# Covering a methionine-rich face: a nanobody design talk

Picture a patch on a secreted protein where a few β-strands lie beside a helix. Methionine, valine and alanine make much of it greasy, while acidic and amide side chains, along with exposed loop backbone, offer places for hydrogen bonds. This is the surface our binder, a nanobody, had to cover. Everything said here about structures and outcomes is computed from modelled interfaces, and nothing was measured.

Target, the secreted protein (possibly one domain of it): MNKLLLSACALFAALAVHAPSPATAPAAADKAPAKAQAAKPAKADDRQLIQSAERAAPRQVAQGATVVAVEADGKMRTLRQGKNGFTCMPDNPATPGPDPMCMDKAAMEWAQAWMEKKPPPAGKVGFMYMLEGGTDASNTDPHAQKPTADNNWVKTGPHVMIVGAEPSFYEMYPKDAKPDTRVPYVMWPGTPYQHLMIPVR

Starting nanobody: QVQLVESGGGLVQAGDSLRLSCAASGRFFGIVAMGWFRQAPGKERERVASISLSSGSTDYADSVKGRFTISRDNAKRTLYLQMNTLKPEDTAVYYCAAFSFFGTKYWGQGTQVTVSS

A model of the two together, with the target as the first chain:
Amino acid sequence: MNKLLLSACALFAALAVHAPSPATAPAAADKAPAKAQAAKPAKADDRQLIQSAERAAPRQVAQGATVVAVEADGKMRTLRQGKNGFTCMPDNPATPGPDPMCMDKAAMEWAQAWMEKKPPPAGKVGFMYMLEGGTDASNTDPHAQKPTADNNWVKTGPHVMIVGAEPSFYEMYPKDAKPDTRVPYVMWPGTPYQHLMIPVR
Amino acid sequence: QVQLVESGGGLVQAGDSLRLSCAASGRFFGIVAMGWFRQAPGKERERVASISLSSGSTDYADSVKGRFTISRDNAKRTLYLQMNTLKPEDTAVYYCAAFSFFGTKYWGQGTQVTVSS
């Protein structure tokens, strides 16, 4: 099961939506009015979402970052505006294990290109922090959806990624299809989406 | 990346209830919301209900508010739509959808719901 990253979902545009929360809430919506008839699901507290997002990166990076969450209508909501060029997102509780993340602008553009199966921007090196772990993936197939006998499925653990570097950068690191994930290694070697995985625990 | 398989459709009488399920598998990378859409013959596909995967917030089309409930089971990676007090105008193919952060939508194959009067 893969976990998720995002930036601006403005592309869901046009959907005029209203986004109340369903059954997942802790008592975060404990204020006020819903005491009458139970019916509506509670939303997660924005503070809890920010705390989740901040666990993705070192404290100094996380505290200066913009924090966003995506609403039910697909629109991105800024929970806190930052100034350091990183955008952080909270954990996706629909996937196993915690996976909050923080990305600089270049990493966000790289991730969008990867998800849309387009070439990543040339010459834009980006950083992505996933200090609570990431999504297990094939080391050789950027779009594999599950383990197979031949696709070198790996557990990624807590890590940092360097994305979007020139191909010659990645020649400095192991590019094996079946990598030692305890040391820095290249994921998806030889593809447009190759990137450096830097394990951090 | 994500694969979605709906089940639970069928033929029912007006006033009945039905629960749809959507089993999700594969990579959830970049998926931030899920929802149910429907398409009646000769009409455009329309949103029925959706849920944010990170905040848990939900949204419903006005035509189903109070009758339908979207929910999910994270452990089973399954999205549900509980449909109560069904009406003939609810007749449609119902699709499970997943939304990427960048606006890409992924669709299931659909499950037919037919409500006879």

Residue numbers simply count along each chain, so they won't match the usual antibody schemes. On the target, V68, V70, M76 and M89 lie in strands, and M108, A111, Q112, M115 and E116 in a helix. At the outset, the model gave no trustworthy picture of how the nanobody docked. Each design changed the best one so far, which I'll call the working design.

## F28L

The first mutation was F28L, in CDR1, and its predicted outcome for engagement of the target was no change. The working design stayed as it was. Both side chains are nonpolar, which may be why little changed, but neither design had a reliable docked model, so no contacts can be compared.

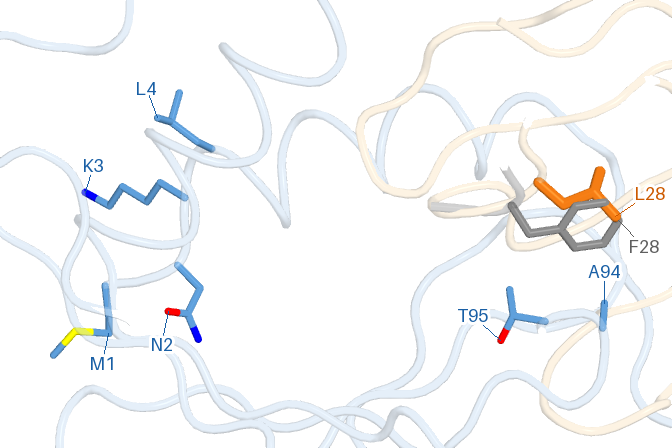
F28L in close-up, with the old side chain in gray, the new one in orange and target residues, including A94 and T95, in blue. Throughout, dashed lines are the polar contacts of just the one model drawn; the discussion ignores those that don't recur across predictions.

## F28L, L53G, F99L and S100L

This design combined F28L with L53G in CDR2 and F99L and S100L in CDR3. With all four in place, predicted binding fell, and none was kept. L53G removed a whole nonpolar side chain, which may have cost some contact. Without a dependable pose before or after, though, the loss can't be assigned to any one mutation.

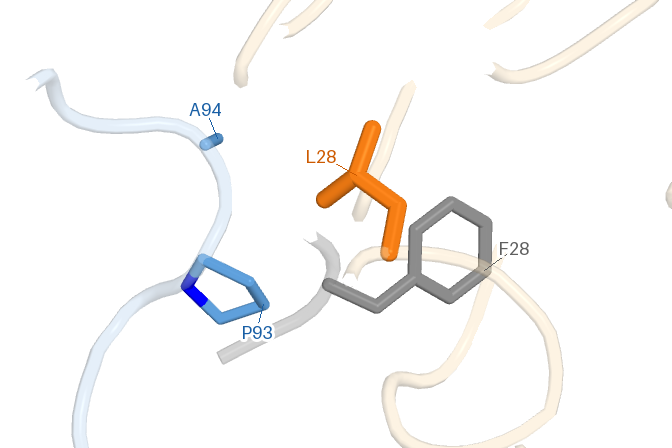
F28L from the four-mutation design, with the old binder laid onto the new pose near target residues P93 and A94.

## S52W

S52W put a large aromatic ring in CDR2 where there had been a small hydroxyl side chain. Had it gone ahead, the working design would have been the better predicted binder of the target, so S52 stayed. The sheer size of tryptophan may have been the trouble, but again no reliable contacts were available to test that.

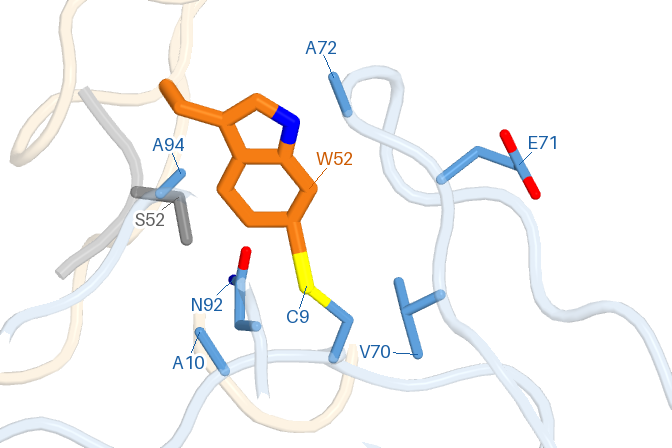
S52W in close-up, with target residues V70, E71, A72 and N92 among those drawn.

## F29Y

F29Y, in CDR1, added one hydroxyl to an aromatic ring. Predicted binding to the target was impaired, and F29 was retained. The added polarity may have been unwelcome in a nonpolar setting, though the models couldn't yet say what this residue touched.

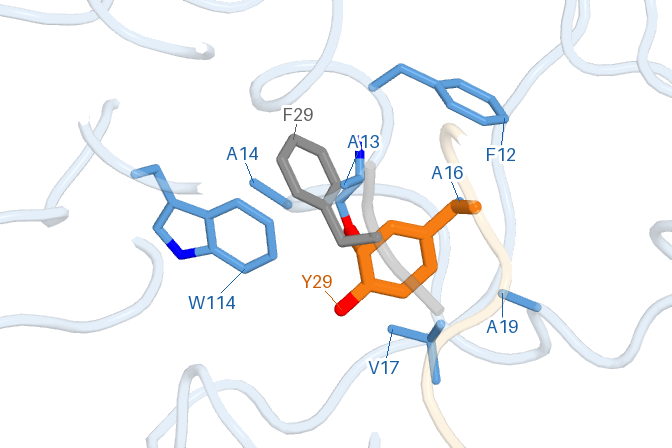
F29Y in close-up, with target residues including F12, V17 and W114.

## F99L

F99L, in CDR3, was now tried alone. Computed against the working design, the outcome was positive for binding, and the mutation was carried forward. A confident interface appeared too, with L99 resting against target G74. Leucine is less bulky than phenylalanine, which may have suited that spot. The same mutation had been part of the losing four-mutation design, so its companions there probably did the harm, alone or together.

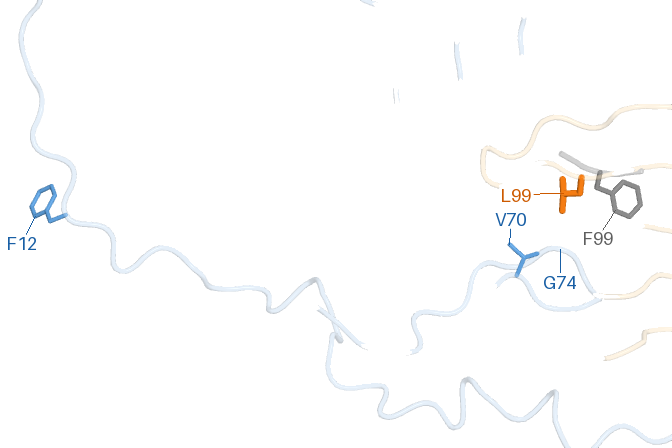
F99L in close-up, with target residues F12, V70 and G74.

## V32A

V32A trimmed a CDR1 side chain, and its predicted outcome for target engagement was an improvement. A32 joined the working design. Both V32 and its replacement lay against target V70, so the contact survived while the binder shifted in its pose. The smaller side chain may have allowed a better overall fit, but that one contact doesn't prove it.

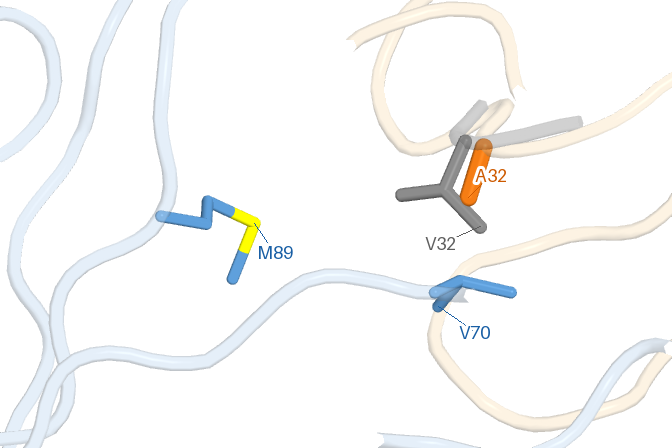
V32A in close-up, with target residues V70 and M89.

## G26R, L53R, L99Y and F101Y

Two arginines arrived with G26R in CDR1 and L53R in CDR2, and two tyrosines with L99Y and F101Y in CDR3. With these mutations in place, predicted binding fell a long way, and the working design was kept. Before the change, L53 lay against target N92, L99 against G74, and F101 against V68, M76, M89 and M108, while G26 only grazed Q145. No confident interface remained afterwards. Adding charge and hydroxyls to a largely nonpolar contact is a plausible cause, but the four weren't separated.

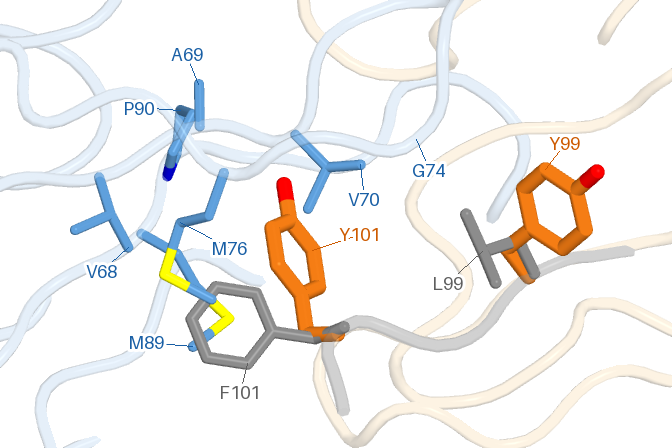
L99Y and F101Y, with the variant laid onto the earlier design's pose beside target residues V68, G74, M76 and M89.

## R27L

R27L swapped a charged CDR1 side chain for a nonpolar one. Had it gone ahead, the working design would have been matched as a predicted binder, so R27 stayed. Arginine and leucine both lay against target W114, although the pose moved. The positive charge apparently wasn't essential to that contact.

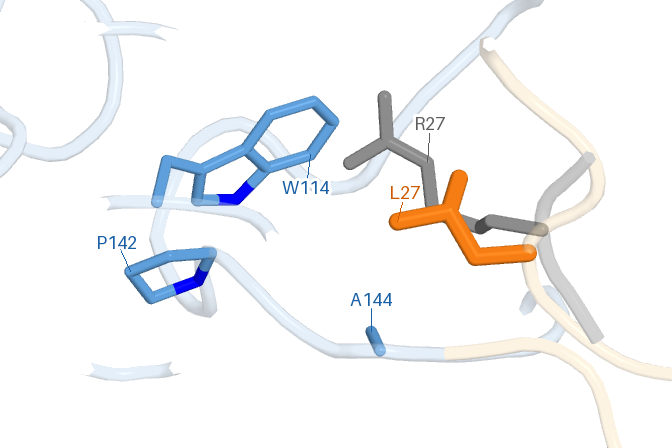
R27L, with the old binder laid onto the new pose near target residues W114, P142 and A144.

## F102H

F102H changed a CDR3 phenylalanine to a more polar ring. Predicted binding to the target was badly impaired, and F102 was kept. It had covered M108, A111, Q112 and M115 on the target's helix, whereas H102 touched only Q112. The pose shifted, F101 lost V68, and a new hydrogen bond from S57 to target E71 didn't make up the difference. Histidine's polarity probably suits those methionines poorly.

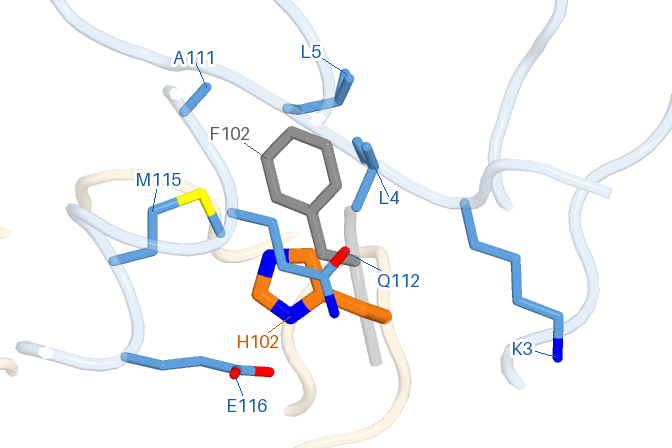
F102H in close-up, with target residues A111, Q112, M115 and E116 among those drawn.

## G26A, S52L, T58R and Y106F

This design joined G26A in CDR1, S52L and T58R in CDR2, and Y106F in CDR3. Computed against the working design, the outcome was strongly negative for binding, and none was adopted. S52 had hydrogen-bonded to the backbone of target V70 and touched E71, and Y106 had hydrogen-bonded to the backbone of M115. G26 and T58 had made only glancing contact, with Q145 and A72. The new side chains at 52 and 106 can't make those hydrogen bonds, a likely part of the loss, but the model lost its confident interface and the shares can't be divided.

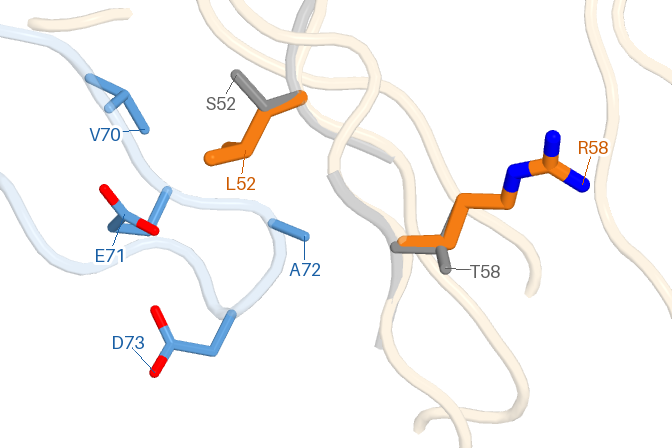
S52L and T58R, with the variant laid onto the earlier design's pose beside target residues V70, E71, A72 and D73.

## G30D

G30D gave a bare CDR1 position an acidic side chain, and its predicted outcome for target engagement was a loss. G30 was retained. It had only grazed target M115, while D30 sat firmly against it. R27 gained a hydrogen bond to the backbone of P142, and F29 reached M115 but gave up M128 and M130. F28 also lost T95. A charged group beside methionine is a poor match, which may explain why more contact there didn't help.

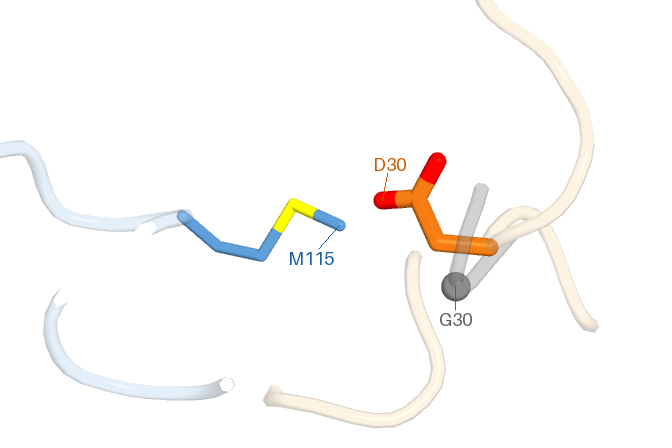
G30D, with the old binder laid onto the new pose near target residue M115.

## F28L, F101L, F102L and T104N

Here F28L in CDR1 came with F101L, F102L and T104N in CDR3. With all four in place, predicted binding dropped far, and the working design stood. F28 had lain against target A94 and T95, F101 against V68, M76, M89 and M108, and F102 against M108, A111, Q112 and M115. T104 had hydrogen-bonded to E116. None of this survived in a confident model. Losing three aromatic rings together may well have stripped away too much contact, but no single mutation can be blamed.

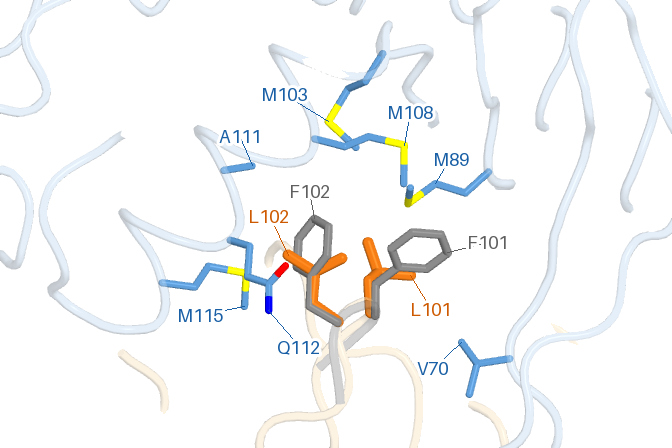
F101L and F102L, with the variant laid onto the earlier design's pose beside target residues M89, M108, A111 and M115.

## S52H

S52H tested a larger, ring-bearing side chain at the CDR2 serine. Had it gone ahead, the working design would have been by far the better predicted binder, so S52 remained. The serine's hydrogen bond to the backbone of target V70 and its contact with E71 vanished along with the confident interface. As with tryptophan here, the extra bulk may have been too much.

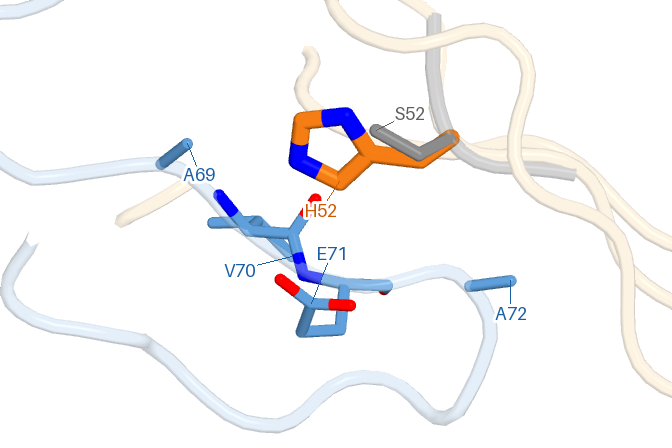
S52H, with the variant laid onto the earlier design's pose beside target residues A69, V70, E71 and A72.

## F28L, A32V, L53F and T104S

This design paired F28L and A32V in CDR1 with L53F in CDR2 and T104S in CDR3. Predicted binding to the target was impaired, and none was carried forward. L28 kept A94 but lost T95, V32 still met V70, F53 added A94 to N92, and S104 kept the hydrogen bond to E116. The pose moved. S57 gained hydrogen bonds to E71 and the backbone of A72, and F37 reached F12, while F29 lost M128. On contacts alone, the loss isn't explained.

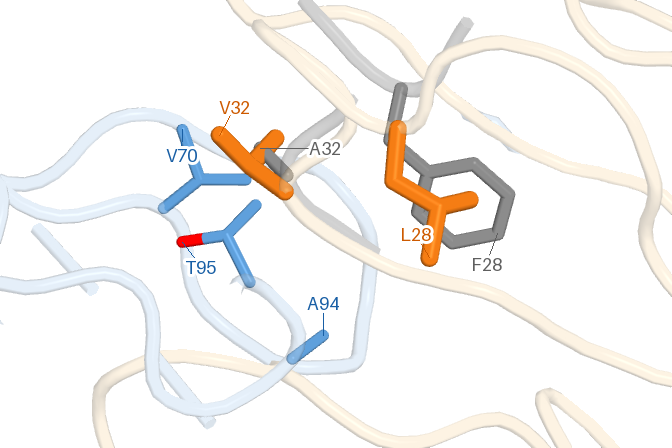
F28L and A32V, with the old binder laid onto the new pose near target residues V70, A94 and T95.

## F102M

F102M replaced the CDR3 ring with a flexible nonpolar chain. Computed against the working design, the outcome was negative for binding, and F102 stayed. M102 held M108, Q112 and M115 on the target but dropped A111. In the shifted pose, F101 traded V68 and M76 for M103 and M115, and F29 gained M115. Methionine is greasy enough, so the missing aromatic ring may be what counted.

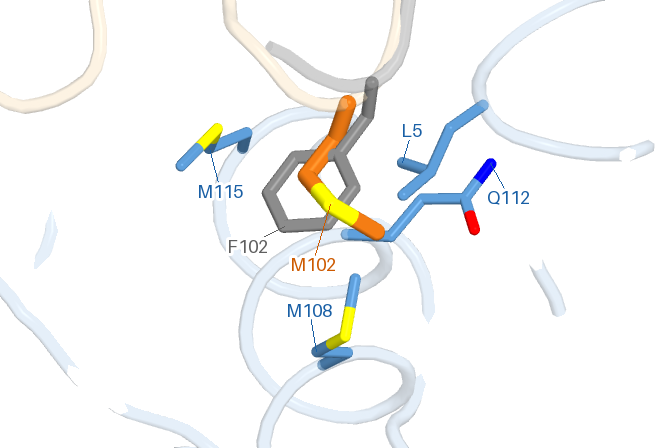
F102M, with the old binder laid onto the new pose near target residues M108, Q112 and M115.

## S55L

S55L put a nonpolar side chain in CDR2, and its predicted outcome for target engagement was an improvement. L55 entered the working design. Position 55 had shared a backbone-to-backbone hydrogen bond with target A44. After the pose shifted, L55 lay against A69 and E71 instead, and S52 gained A72. The new nonpolar contact with A69 probably helped.

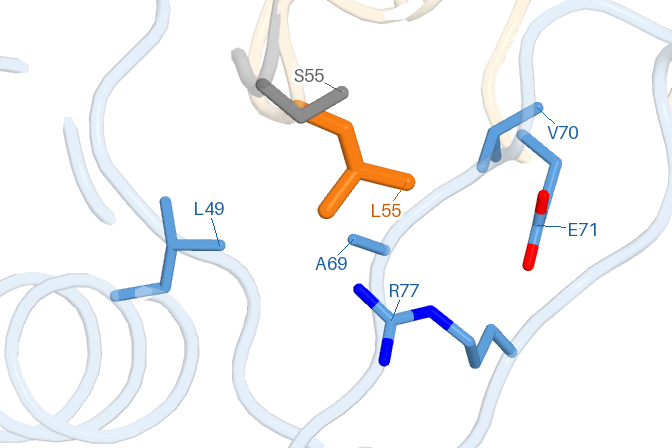
S55L, with the old binder laid onto the new pose near target residues L49, A69, V70 and E71.

## S54M

S54M made a similar polar-to-nonpolar change one position earlier. With it in place, predicted binding stayed level, and S54 was kept. The serine's hydrogen bond to the backbone of target D91 gave way to contacts with A69, M89 and P90. The nonpolar gain may simply have balanced the lost hydrogen bond.

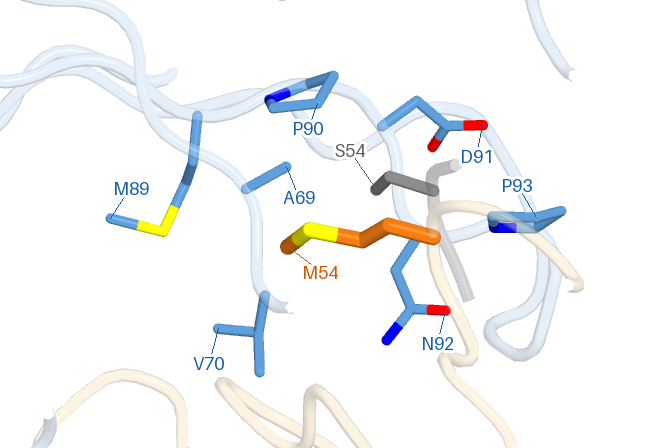
S54M in close-up, with target residues A69, M89, P90 and D91 among those drawn.

## F28W, L55F, S57N and D59V

This design set F28W in CDR1 alongside L55F, S57N and D59V in CDR2. Had it gone ahead, the working design would have been outperformed as a predicted binder, and so all four were adopted. W28 kept A94 and T95. F55 held A69 and E71 and added L49, V70, R77 and L79 on the target. N57 grazed E71 as well as A72, and V59 kept A72 but lost H18. F102 also gained a hydrogen bond from its backbone to Q112. The larger aromatic surface at 55 is a likely contributor, but the four weren't tested apart.

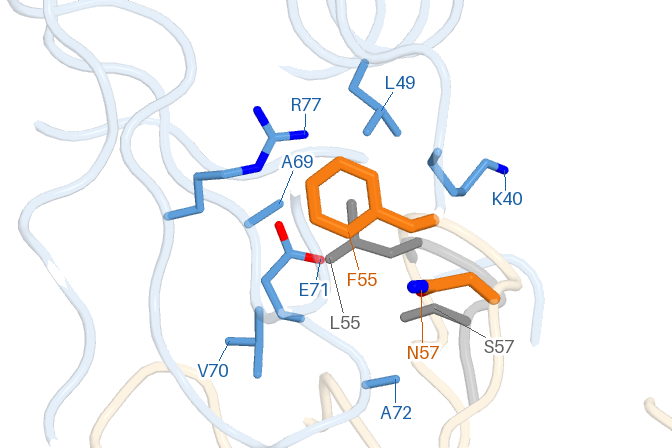
L55F and S57N in close-up, with target residues L49, A69, E71 and R77 among those drawn.

## The finished design

That design was the overall best, predicted to be far better than the starting nanobody, with a confident modelled interface.

Final nanobody: QVQLVESGGGLVQAGDSLRLSCAASGRWFGIAAMGWFRQAPGKERERVASISLSFGNTVYADSVKGRFTISRDNAKRTLYLQMNTLKPEDTAVYYCAALSFFGTKYWGQGTQVTVSS

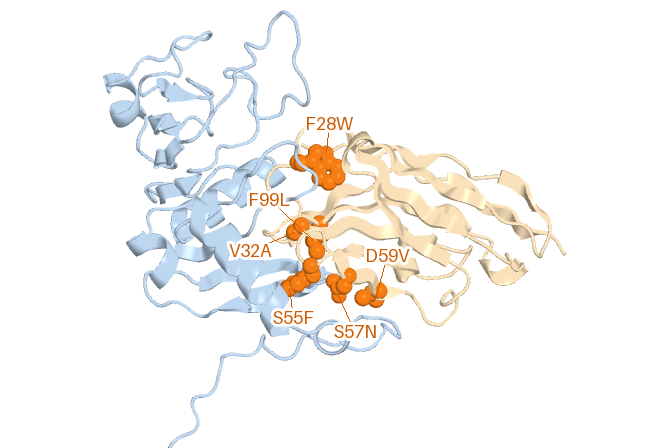
The whole final complex, with the target in pale blue, the binder in pale orange and the side chains that differ from the start as orange spheres.

## What this target wants from a binder

The predictions favor a nonpolar aromatic side chain at binder position 102, against the target's helix around M108, A111 and M115. Histidine and methionine each lost there on their own. F101, over V68 and M89, looks similar, though its replacements were only tried in groups. At 99, leucine beat phenylalanine beside G74.

CDR2 needs two kinds of side chain. Position 52 favors a small serine that can hydrogen-bond to the backbone of V70; tryptophan and histidine both lost there, as did a group containing leucine. Position 55 favors nonpolar bulk over A69 and its neighbors. Leucine helped alone, and phenylalanine came in with a winning group.

In CDR1, alanine at 32 suits V70, and F29 is best left without a hydroxyl. Position 28 tolerated leucine early on, while tryptophan's value is unproven apart from its partners. What the predictions advise against is an acid at position 30, polar substitutes at 102 and bulk at 52. They also give reason for caution about adding arginines around this largely greasy face, although those were never tested singly.